Q: The target is a DUF3874 domain-containing protein from Bacteroidaceae: MEEGVEFEVLVLQQYCEQWLPAKEVTDYTVFKTSQQIQDELSEMVDISINDITFNLLKIGFKIAINPEGKPAWMMQRR

The starting antibody Fv, numbered sequentially along each chain, is: VH: QVQLQESGPGLVKPSQTLSLTCSFSGFSLSTSKYGVGWIRQPSGKGLEWLAHIWWLDKTFYNPSLKSRLTISKDTSKNQVSLKITSVTAADTAVYFCARLGKRTRPFDSWGQGTLVTVSS VL: DIQMTQSTSSLSASVGDRVTITCRASQSVSKALNWYQQKPGKAVKLLIYWISNLYSGVPSRFSGSGSGTDYTLTISSLQQEDFATYFCQQLRYVPMTFGQGTKLEIK

The predicted pose of the binder on its target:
């Protein structure tokens, strides 16, 4: 439902449509930090890390430690 | 310099599909992170946003019209197209295409508009 | 949909006048408000984006202000080429919406 949504959130929601939340790390897990997501979206919208965090949690994404030792969202490409 | 130009059929009969093309120069959707959108203006009335398309084929539609609209791009030709299905007299308007600016999203360069009349 | 209301549909002024055009949103659009100029048969021009930012090439006599639901466009000393119709636009919420316009006419 797009009507009444803030454009920045709509852009994030459309970005998230290409990903599935992952419950655990597998060979198919793609890791994205909130900073990476912000950077990928930055030429379309100016969205805060807090808004990214809030909306990804609301959708059902989970954080794990990535191979570089940093917290990142666990995703799987659709 | 950035330029946009609309082209369309001029006259369309009710129930048909209206097809519009925006040809632009001075920027590229494949190498620049701009968008192109469509806005219309019925005679003597205000502006109505219809749709826009951004880089990576992200599309956005006015929810009240979404079921009748299709926006697409041809980056090799620097063109963006809009189709409106099942037209009625209410779709009679001047149709503009415009470049959607980065981040702040203003329509920062517009074409001069093309009139489309829906009439029997 | 966010209704954008320009309470004055037509406004008469003389060259040299200070002119203020107002726009009211049906709910707060925060900072996401633009102003455009339209002349018959010509491409629409962006004047002001995000309340008060002057677009490149726009004369400094144009300025914008406002917050929440109430916004203004000001022309500090009206020139002959400024006679046109002016539209506000909100882009905070889907769908993007425009005011109905204020036509600025020569006295």
């Amino acid at each position: 439902m797009e009507e009444g949504v803030e454009f920045e959130v709509l852009v994030l929601q459309q970005y998230c449509e290409q990903w599935l939340p992952a419950k655990e790390v597998t060979d198919y897990t793609v890791f994205k930090t909130s900073q990476q997501i912000q950077d990928e979206l930055s030429e379309m919208v100016d969205i805060s890390i807090n808004d990214i965090t809030f909306n990804l949690l609301k959708i059902g994404f989970k954080i794990a430690i990535n191979p570089e030792g940093k917290p990142a969202w666990m995703m799987q490409r659709r | 310099q950035v330029q946009l130009q609309e082209s369309g059929p001029g006259l369309v009969k009710p129930s048909q599909t209206l097809s519009l093309t925006c040809s632009f120069s001075g920027f590229s959707l494949s190498t620049s992170k701009y968008g192109v959108g469509w806005i219309r203006q019925p005679s003597g009335k205000g502006l109505e946003w219809l749709a826009h398309i951004w880089w990576l084929d992200k599309t956005f539609y006015n929810p009240s019209l979404k079921s009748r609209l299709t926006i697409s791009k041809d980056t090799s030709k620097n063109q963006v197209s809009l189709k409106i299905t099942s037209v009625t007299a209410a779709d009679t308007a001047v149709y503009f295409c415009a470049r959607l600016g980065k981040r702040t999203r203003p329509f920062d360069s517009w074409g001069q508009g093309t009139l489309v009349t829906v009439s029997s | 949909d966010i209704q954008m209301t320009q309470s004055t549909s037509s406004l008469s002024a003389s060259v040299g006048d200070r002119v203020t055009i107002t726009c009211r949103a049906s709910q707060s659009v925060s900072k996401a408000l633009n102003w455009y100029q339209q002349k018959p048969g010509k491409a629409v021009k962006l004047l002001i984006y995000w309340i008060s930012n002057l677009y490149s090439g726009v004369p400094s006599r144009f300025s914008g202000s406002g917050s929440g639901t109430d916004y203004t466009l000001t022309i500090s000393s009206l020139q002959q080429e400024d006679f046109a119709t002016y539209f506000c636009q909100q882009l905070r919420y889907v769908p993007m919406t425009f005011g109905q316009g204020t036509k600025l006419e020569i006295k």

A: All structures and outcomes here are computed rather than measured, so real binding may differ.

Q: Could light-chain M96->F cost the binder some of its grip on the target?

A: No, the predicted grip stays about as before. Neither version settles into a reliable position on the target, so there are no contacts to compare. The starting design remains the running best.

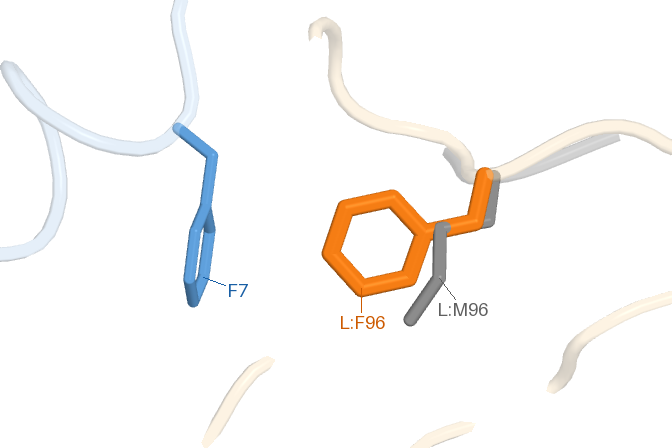
Light-chain M96->F near target F7, with the old side chain gray, the new one orange and the target blue. Throughout, dashed lines are the polar contacts of just the one model drawn; a bond that most other predictions lack is treated as absent in the text.

Q: Is heavy-chain W54->F / light-chain Y93->I harmful or helpful to the complex?

A: Harmful, by prediction, so the pair is dropped. It shrinks an aromatic side chain in CDR-H2 and removes one from CDR-L3, but the docking is too uncertain to explain the decline.

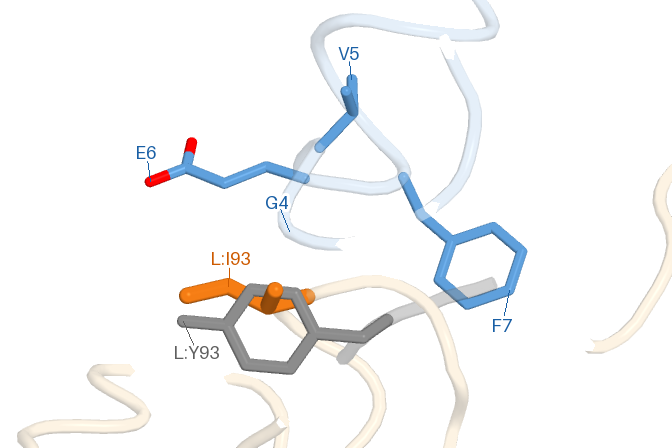
Light-chain Y93->I beside target G4, V5, E6 and F7.

Q: How does heavy-chain K33->S / T59->Y / F60->R affect the thermodynamic favourability of binding?

A: It is predicted to go down. CDR-H1 loses a positive charge while CDR-H2 gains one, and no dependable contacts emerge to show why that matters. The starting design stays.

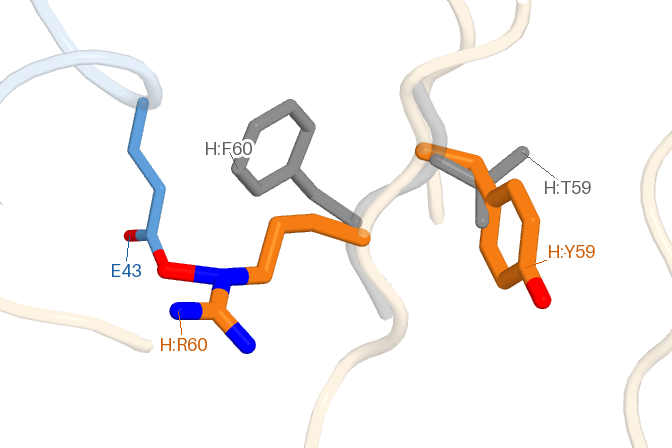
Heavy-chain T59->Y / F60->R near target E43, with the old binder laid onto the new pose.

Q: Could heavy-chain K33->N / K58->S give the binder a tighter hold?

A: No, the modelled hold stays similar. Replacing these CDR-H1 and CDR-H2 lysines with neutral polar residues leaves the binder's placement unresolved, and neither substitution is kept.

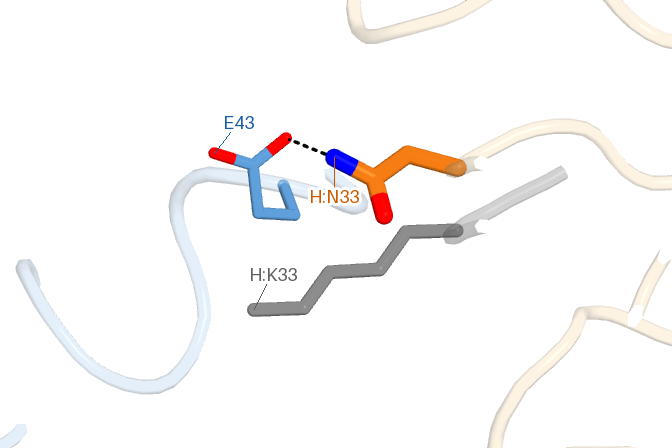
Heavy-chain K33->N near target E43.

Q: Is heavy-chain R103->K / light-chain A32->K / M96->F bad news for binding?

A: No, it is good news in the prediction, and this becomes the running best. A well-defined complex now appears. In CDR-H3, heavy-chain K103 hydrogen-bonds to the backbone of target S42 and lies against target D46, forming a salt bridge with it. Light-chain K32 in CDR-L1 pairs with target E8, and light-chain F96 in CDR-L3 rests on target F7.

Lysines plausibly suit these acidic residues, and an aromatic ring suits the target's phenylalanine. Light-chain M96->F alone makes little difference, however, so the credit belongs to the combination.

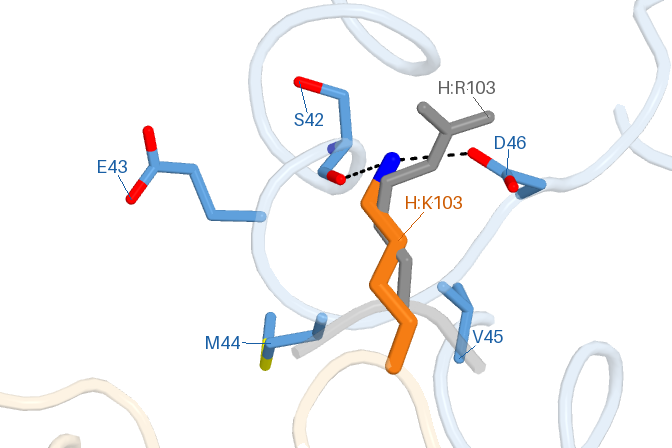
Heavy-chain R103->K beside target S42 through D46.

Q: Does heavy-chain G101->R hurt or help binding?

A: It helps predicted binding and is carried forward. Neither residue at this CDR-H3 position makes lasting contact with the target, but the neighbours shift. Heavy-chain R105 gains a salt bridge with target E8 and meets target F7, which heavy-chain T104 leaves, while heavy-chain K103 reaches target E43. Replacing the flexible glycine may reshape the loop, and the added positive charge may suit this acidic site.

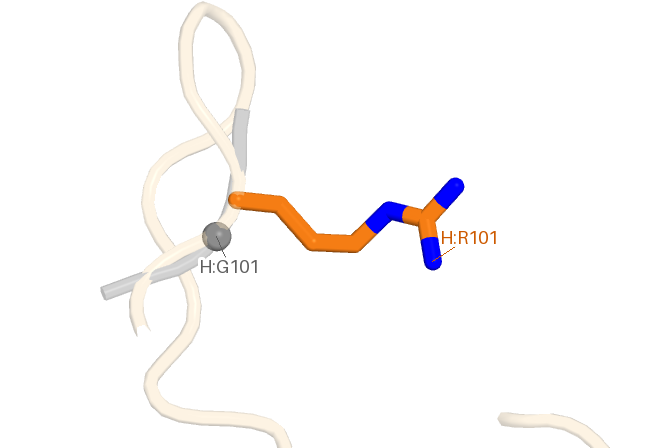
Heavy-chain G101->R, with no target residue close enough to be drawn.

Q: Could heavy-chain W54->V / light-chain L91->I cost the binder some grip?

A: No, the computed grip tightens, giving a new running best. The heavy-chain tryptophan touches target F7 and M44, whereas valine keeps only M44. Light-chain residue 91 just grazes target F7 either way. Heavy-chain F60 and K102 now also meet target M44, although heavy-chain H52 stops packing against target F7, and heavy-chain K103 against target S42 and E43. The smaller valine may let its neighbours close around the methionine, but its effect is not isolated.

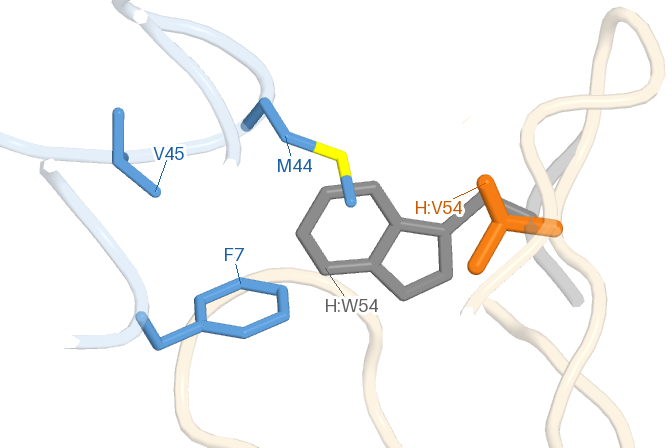
Heavy-chain W54->V with target F7, M44 and V45.

Q: Is heavy-chain F60->Y / light-chain R92->L / Y93->K harmful or helpful to the complex?

A: Harmful in the model, so the running best stands. Heavy-chain Y60 keeps the phenylalanine's contacts with target F7, L10, V11, Q14 and M44, adding a hydrogen bond to Q14. Light-chain L92 gives up the salt bridge to target E6, while light-chain K93 still lies along target G4 to E6.

Backbone hydrogen bonds also vanish between light-chain D1 and target E2, and between light-chain V94 and target V5. A looser fit along the target's N-terminal stretch may outweigh the new bond.

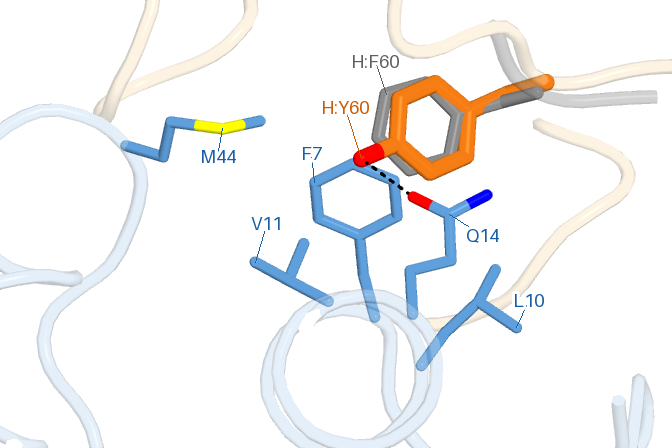
Heavy-chain F60->Y among target F7, L10, V11, Q14 and M44.

Q: How is the favourability of binding affected by heavy-chain W55->S / K103->R / R105->N?

A: It goes down in the prediction, and the set is dropped. Heavy-chain residue 55 has no stable contact in either form. Heavy-chain R103 keeps the salt bridge to target D46, but trades the lysine's other contacts for backbone bonds to target E43 and M44. Heavy-chain N105 still touches target F7 but cannot form a salt bridge with E8, and heavy-chain F60 leaves target M44. The lost charge pair is one plausible cost among several.

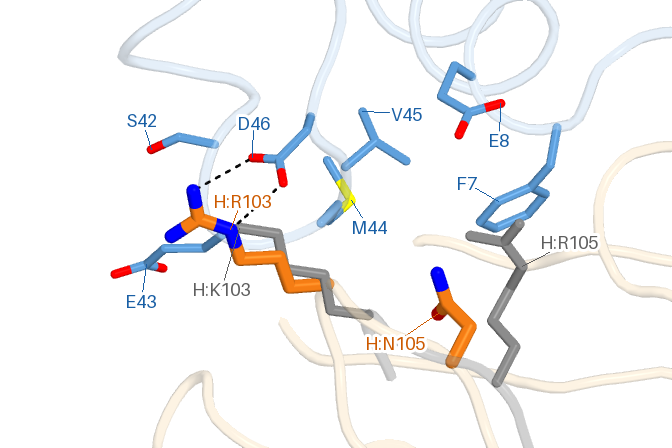
Heavy-chain K103->R / R105->N with target F7, E8 and S42 through D46.

Q: Could heavy-chain K103->R / light-chain I91->G / R92->F / V94->H give a tighter hold?

A: No, the expected hold is far looser, and nothing is kept. In the running best, light-chain R92 and V94 form backbone bonds with target F7 and V5 respectively, and the valine nestles against target F7 and L10. A larger, more polar histidine may fit poorly there, but the variant has no reliable docking, so no single substitution can be blamed.

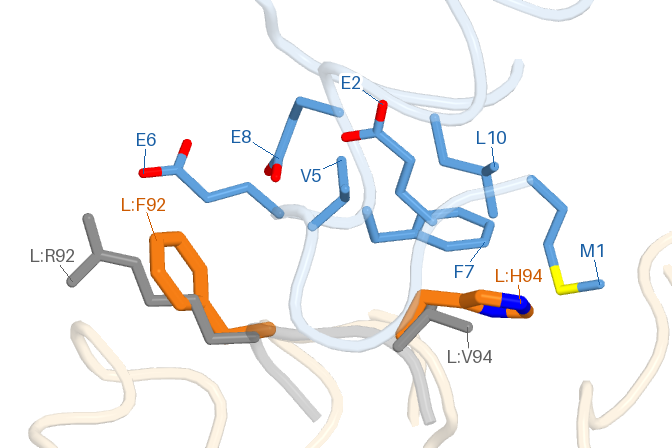
Light-chain R92->F / V94->H near target V5, E6, F7 and L10.

Q: Is heavy-chain V54->M / F60->E / light-chain K32->H bad news for binding?

A: Yes, very bad news by prediction, so the running best is unchanged. The binder's position becomes uncertain. Glutamate would put a charge where heavy-chain F60 covers a largely hydrophobic patch, and mostly neutral histidine would poorly replace light-chain K32 opposite target E8. Either could contribute, as could the longer heavy-chain M54 beside target M44.

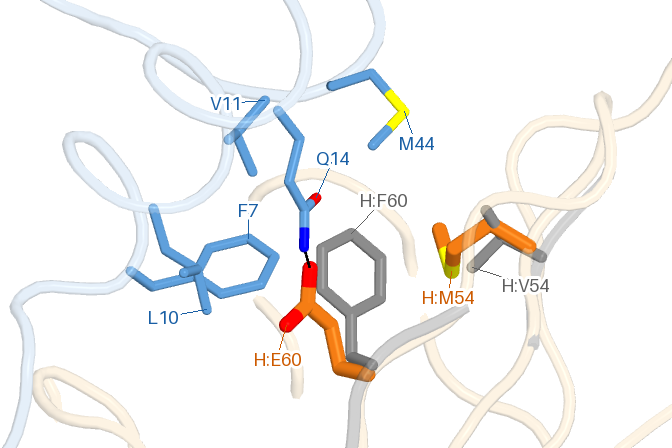
Heavy-chain V54->M / F60->E with target F7, L10, V11, Q14 and M44.

Q: Say whether heavy-chain K33->G / W55->S / L56->T / light-chain S30->G hurts or helps binding.

A: It helps in the model, and the whole set joins the running best. None of the old residues holds a steady contact, and among the new ones only heavy-chain T56 brushes the target, at E43. The contacts do not explain the gain, though smaller side chains might let the loops settle more easily.

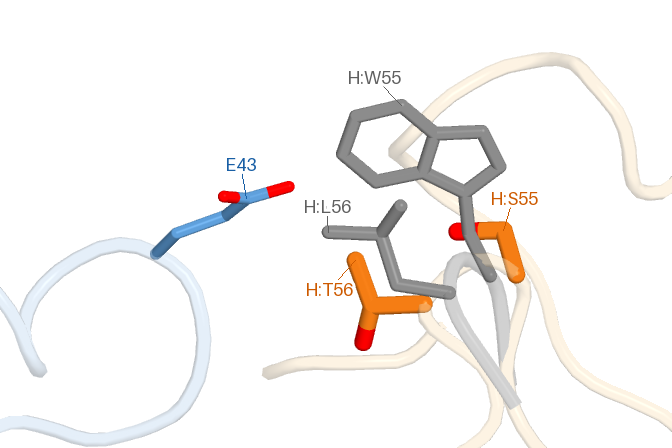
Heavy-chain W55->S / L56->T near target E43.

Q: Could heavy-chain H52->Y / light-chain K32->R cost the binder some grip?

A: Yes, the predicted grip loosens sharply, and the pair is discarded. Heavy-chain Y52 presses against target F7, which histidine only skims, and light-chain R32 pairs with target E6 as well as E8. Yet heavy-chain K103 loses its packing against target M44 and V45. The bulkier residues may shift the binder away from that region, though the contacts hardly account for so large a drop.

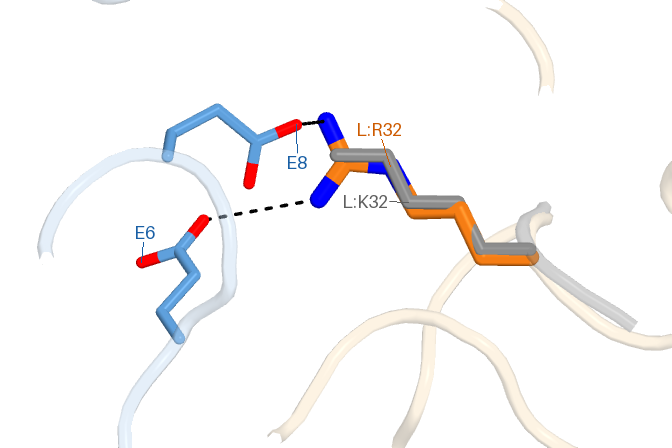
Light-chain K32->R with target E6 and E8.

Q: Is heavy-chain L100->G / K102->R / light-chain F96->Y harmful or helpful to the complex?

A: Harmful, as computed, so it is not carried forward. Heavy-chain residue 100 has no persistent contact either way. Heavy-chain R102 keeps the lysine's salt bridge to target E43 and its contact with M44, but no longer packs against E43. Light-chain Y96 still meets target F7. Such small differences leave the cause unclear.

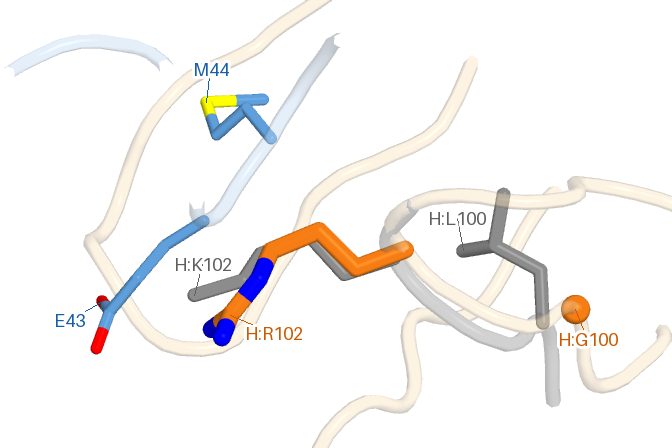
Heavy-chain L100->G / K102->R with target E43 and M44.

Q: What does heavy-chain K103->I do to the favourability of binding?

A: It lowers it in the prediction, so lysine stays. Isoleucine preserves the packing against target M44 and V45, but loses the salt bridge to D46 and the hydrogen bond to the S42 backbone. New contacts from heavy-chain H52 to target F7 and heavy-chain K58 to target M44 do not compensate. This lone substitution suggests that the lysine's charged tip matters beyond its hydrocarbon stem.

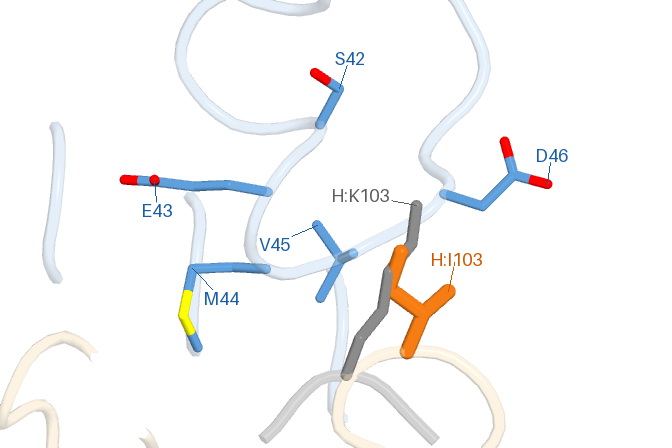
Heavy-chain K103->I beside target S42 through D46.

Q: Could light-chain R92->K give the binder a tighter hold?

A: No, the modelled hold stays similar, and the running best keeps arginine. Lysine rests against target E6 without the salt bridge, while the backbone bond to target F7 survives. That particular salt bridge therefore seems dispensable, at least when the position remains positively charged.

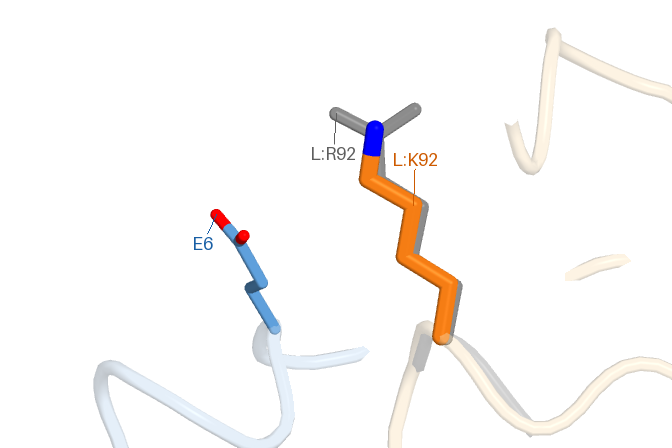
Light-chain R92->K beside target E6.

Q: Is heavy-chain S32->D / F60->R / light-chain Y93->G / F96->W bad news for binding?

A: Yes, predicted binding is far worse, with no dependable placement, and the set is dropped. Heavy-chain F60 loses the ring that covers the hydrophobic patch, and light-chain Y93 the ring along target G4 to E6. Light-chain W96 may crowd target F7, and heavy-chain D32 may repel target E43. These possible costs cannot be separated.

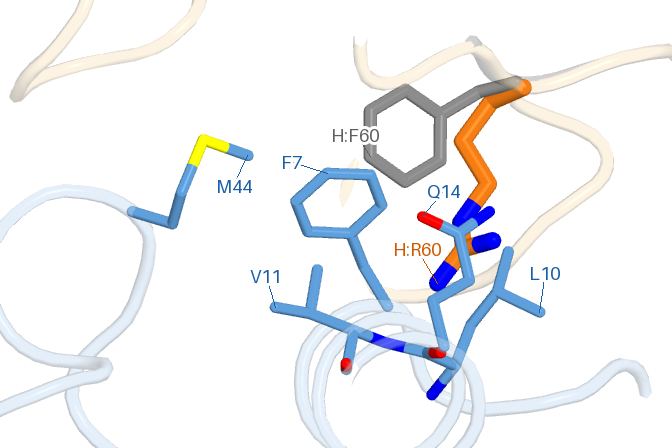
Heavy-chain F60->R with target F7, L10, V11, Q14 and M44, the variant laid onto the earlier design's pose.

Q: Which design is best overall?

A: The one carrying heavy-chain K33->G / W54->V / W55->S / L56->T / G101->R / R103->K and light-chain S30->G / A32->K / L91->I / M96->F. It is predicted to bind far better than the start, with a confidently modelled interface.

Its sequence is: VH: QVQLQESGPGLVKPSQTLSLTCSFSGFSLSTSGYGVGWIRQPSGKGLEWLAHIVSTDKTFYNPSLKSRLTISKDTSKNQVSLKITSVTAADTAVYFCARLRKKTRPFDSWGQGTLVTVSS VL: DIQMTQSTSSLSASVGDRVTITCRASQSVGKKLNWYQQKPGKAVKLLIYWISNLYSGVPSRFSGSGSGTDYTLTISSLQQEDFATYFCQQIRYVPFTFGQGTKLEIK

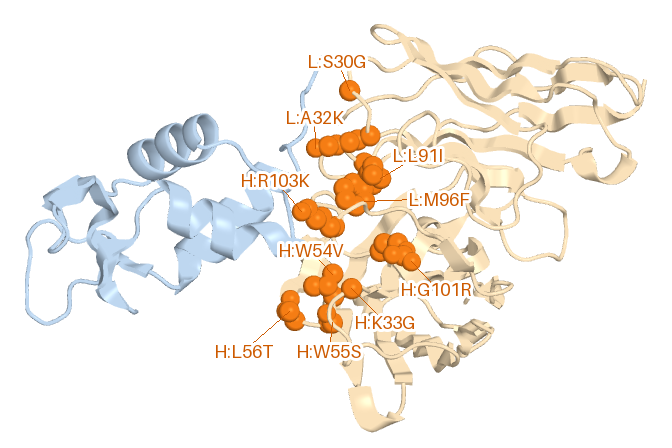
The whole final complex, with the target pale blue, the binder pale orange and side chains that differ from the start as orange spheres.

Q: What does this target want from a binder?

A: The predictions favour a hydrophobic centre bordered by positive charges. Aromatic heavy-chain F60 covers target F7, L10, V11 and M44, while light-chain V94 and F96 add nonpolar packing around target F7. At the border, heavy-chain K102 and K103 pair with target E43 and D46 respectively, and heavy-chain R105 and light-chain K32 with target E8. The evidence is most direct for lysine at heavy-chain 103.

The favoured design also follows the target's N-terminal stretch, through backbone bonds from light-chain D1, R92 and V94 and the ring of light-chain Y93. Arginine or lysine serves at light-chain 92, and arginine at heavy-chain 101 appears to help indirectly. Smaller residues at heavy-chain 54 to 56 feature in the favoured combinations.

The predictions disfavour removing the charge at heavy-chain 103. Judging only from combined substitutions, they also argue against a charge at heavy-chain 60, a neutral residue at heavy-chain 105, extensive changes to CDR-L3, and extra bulk at heavy-chain 52 and light-chain 32, even when that bulk adds contacts.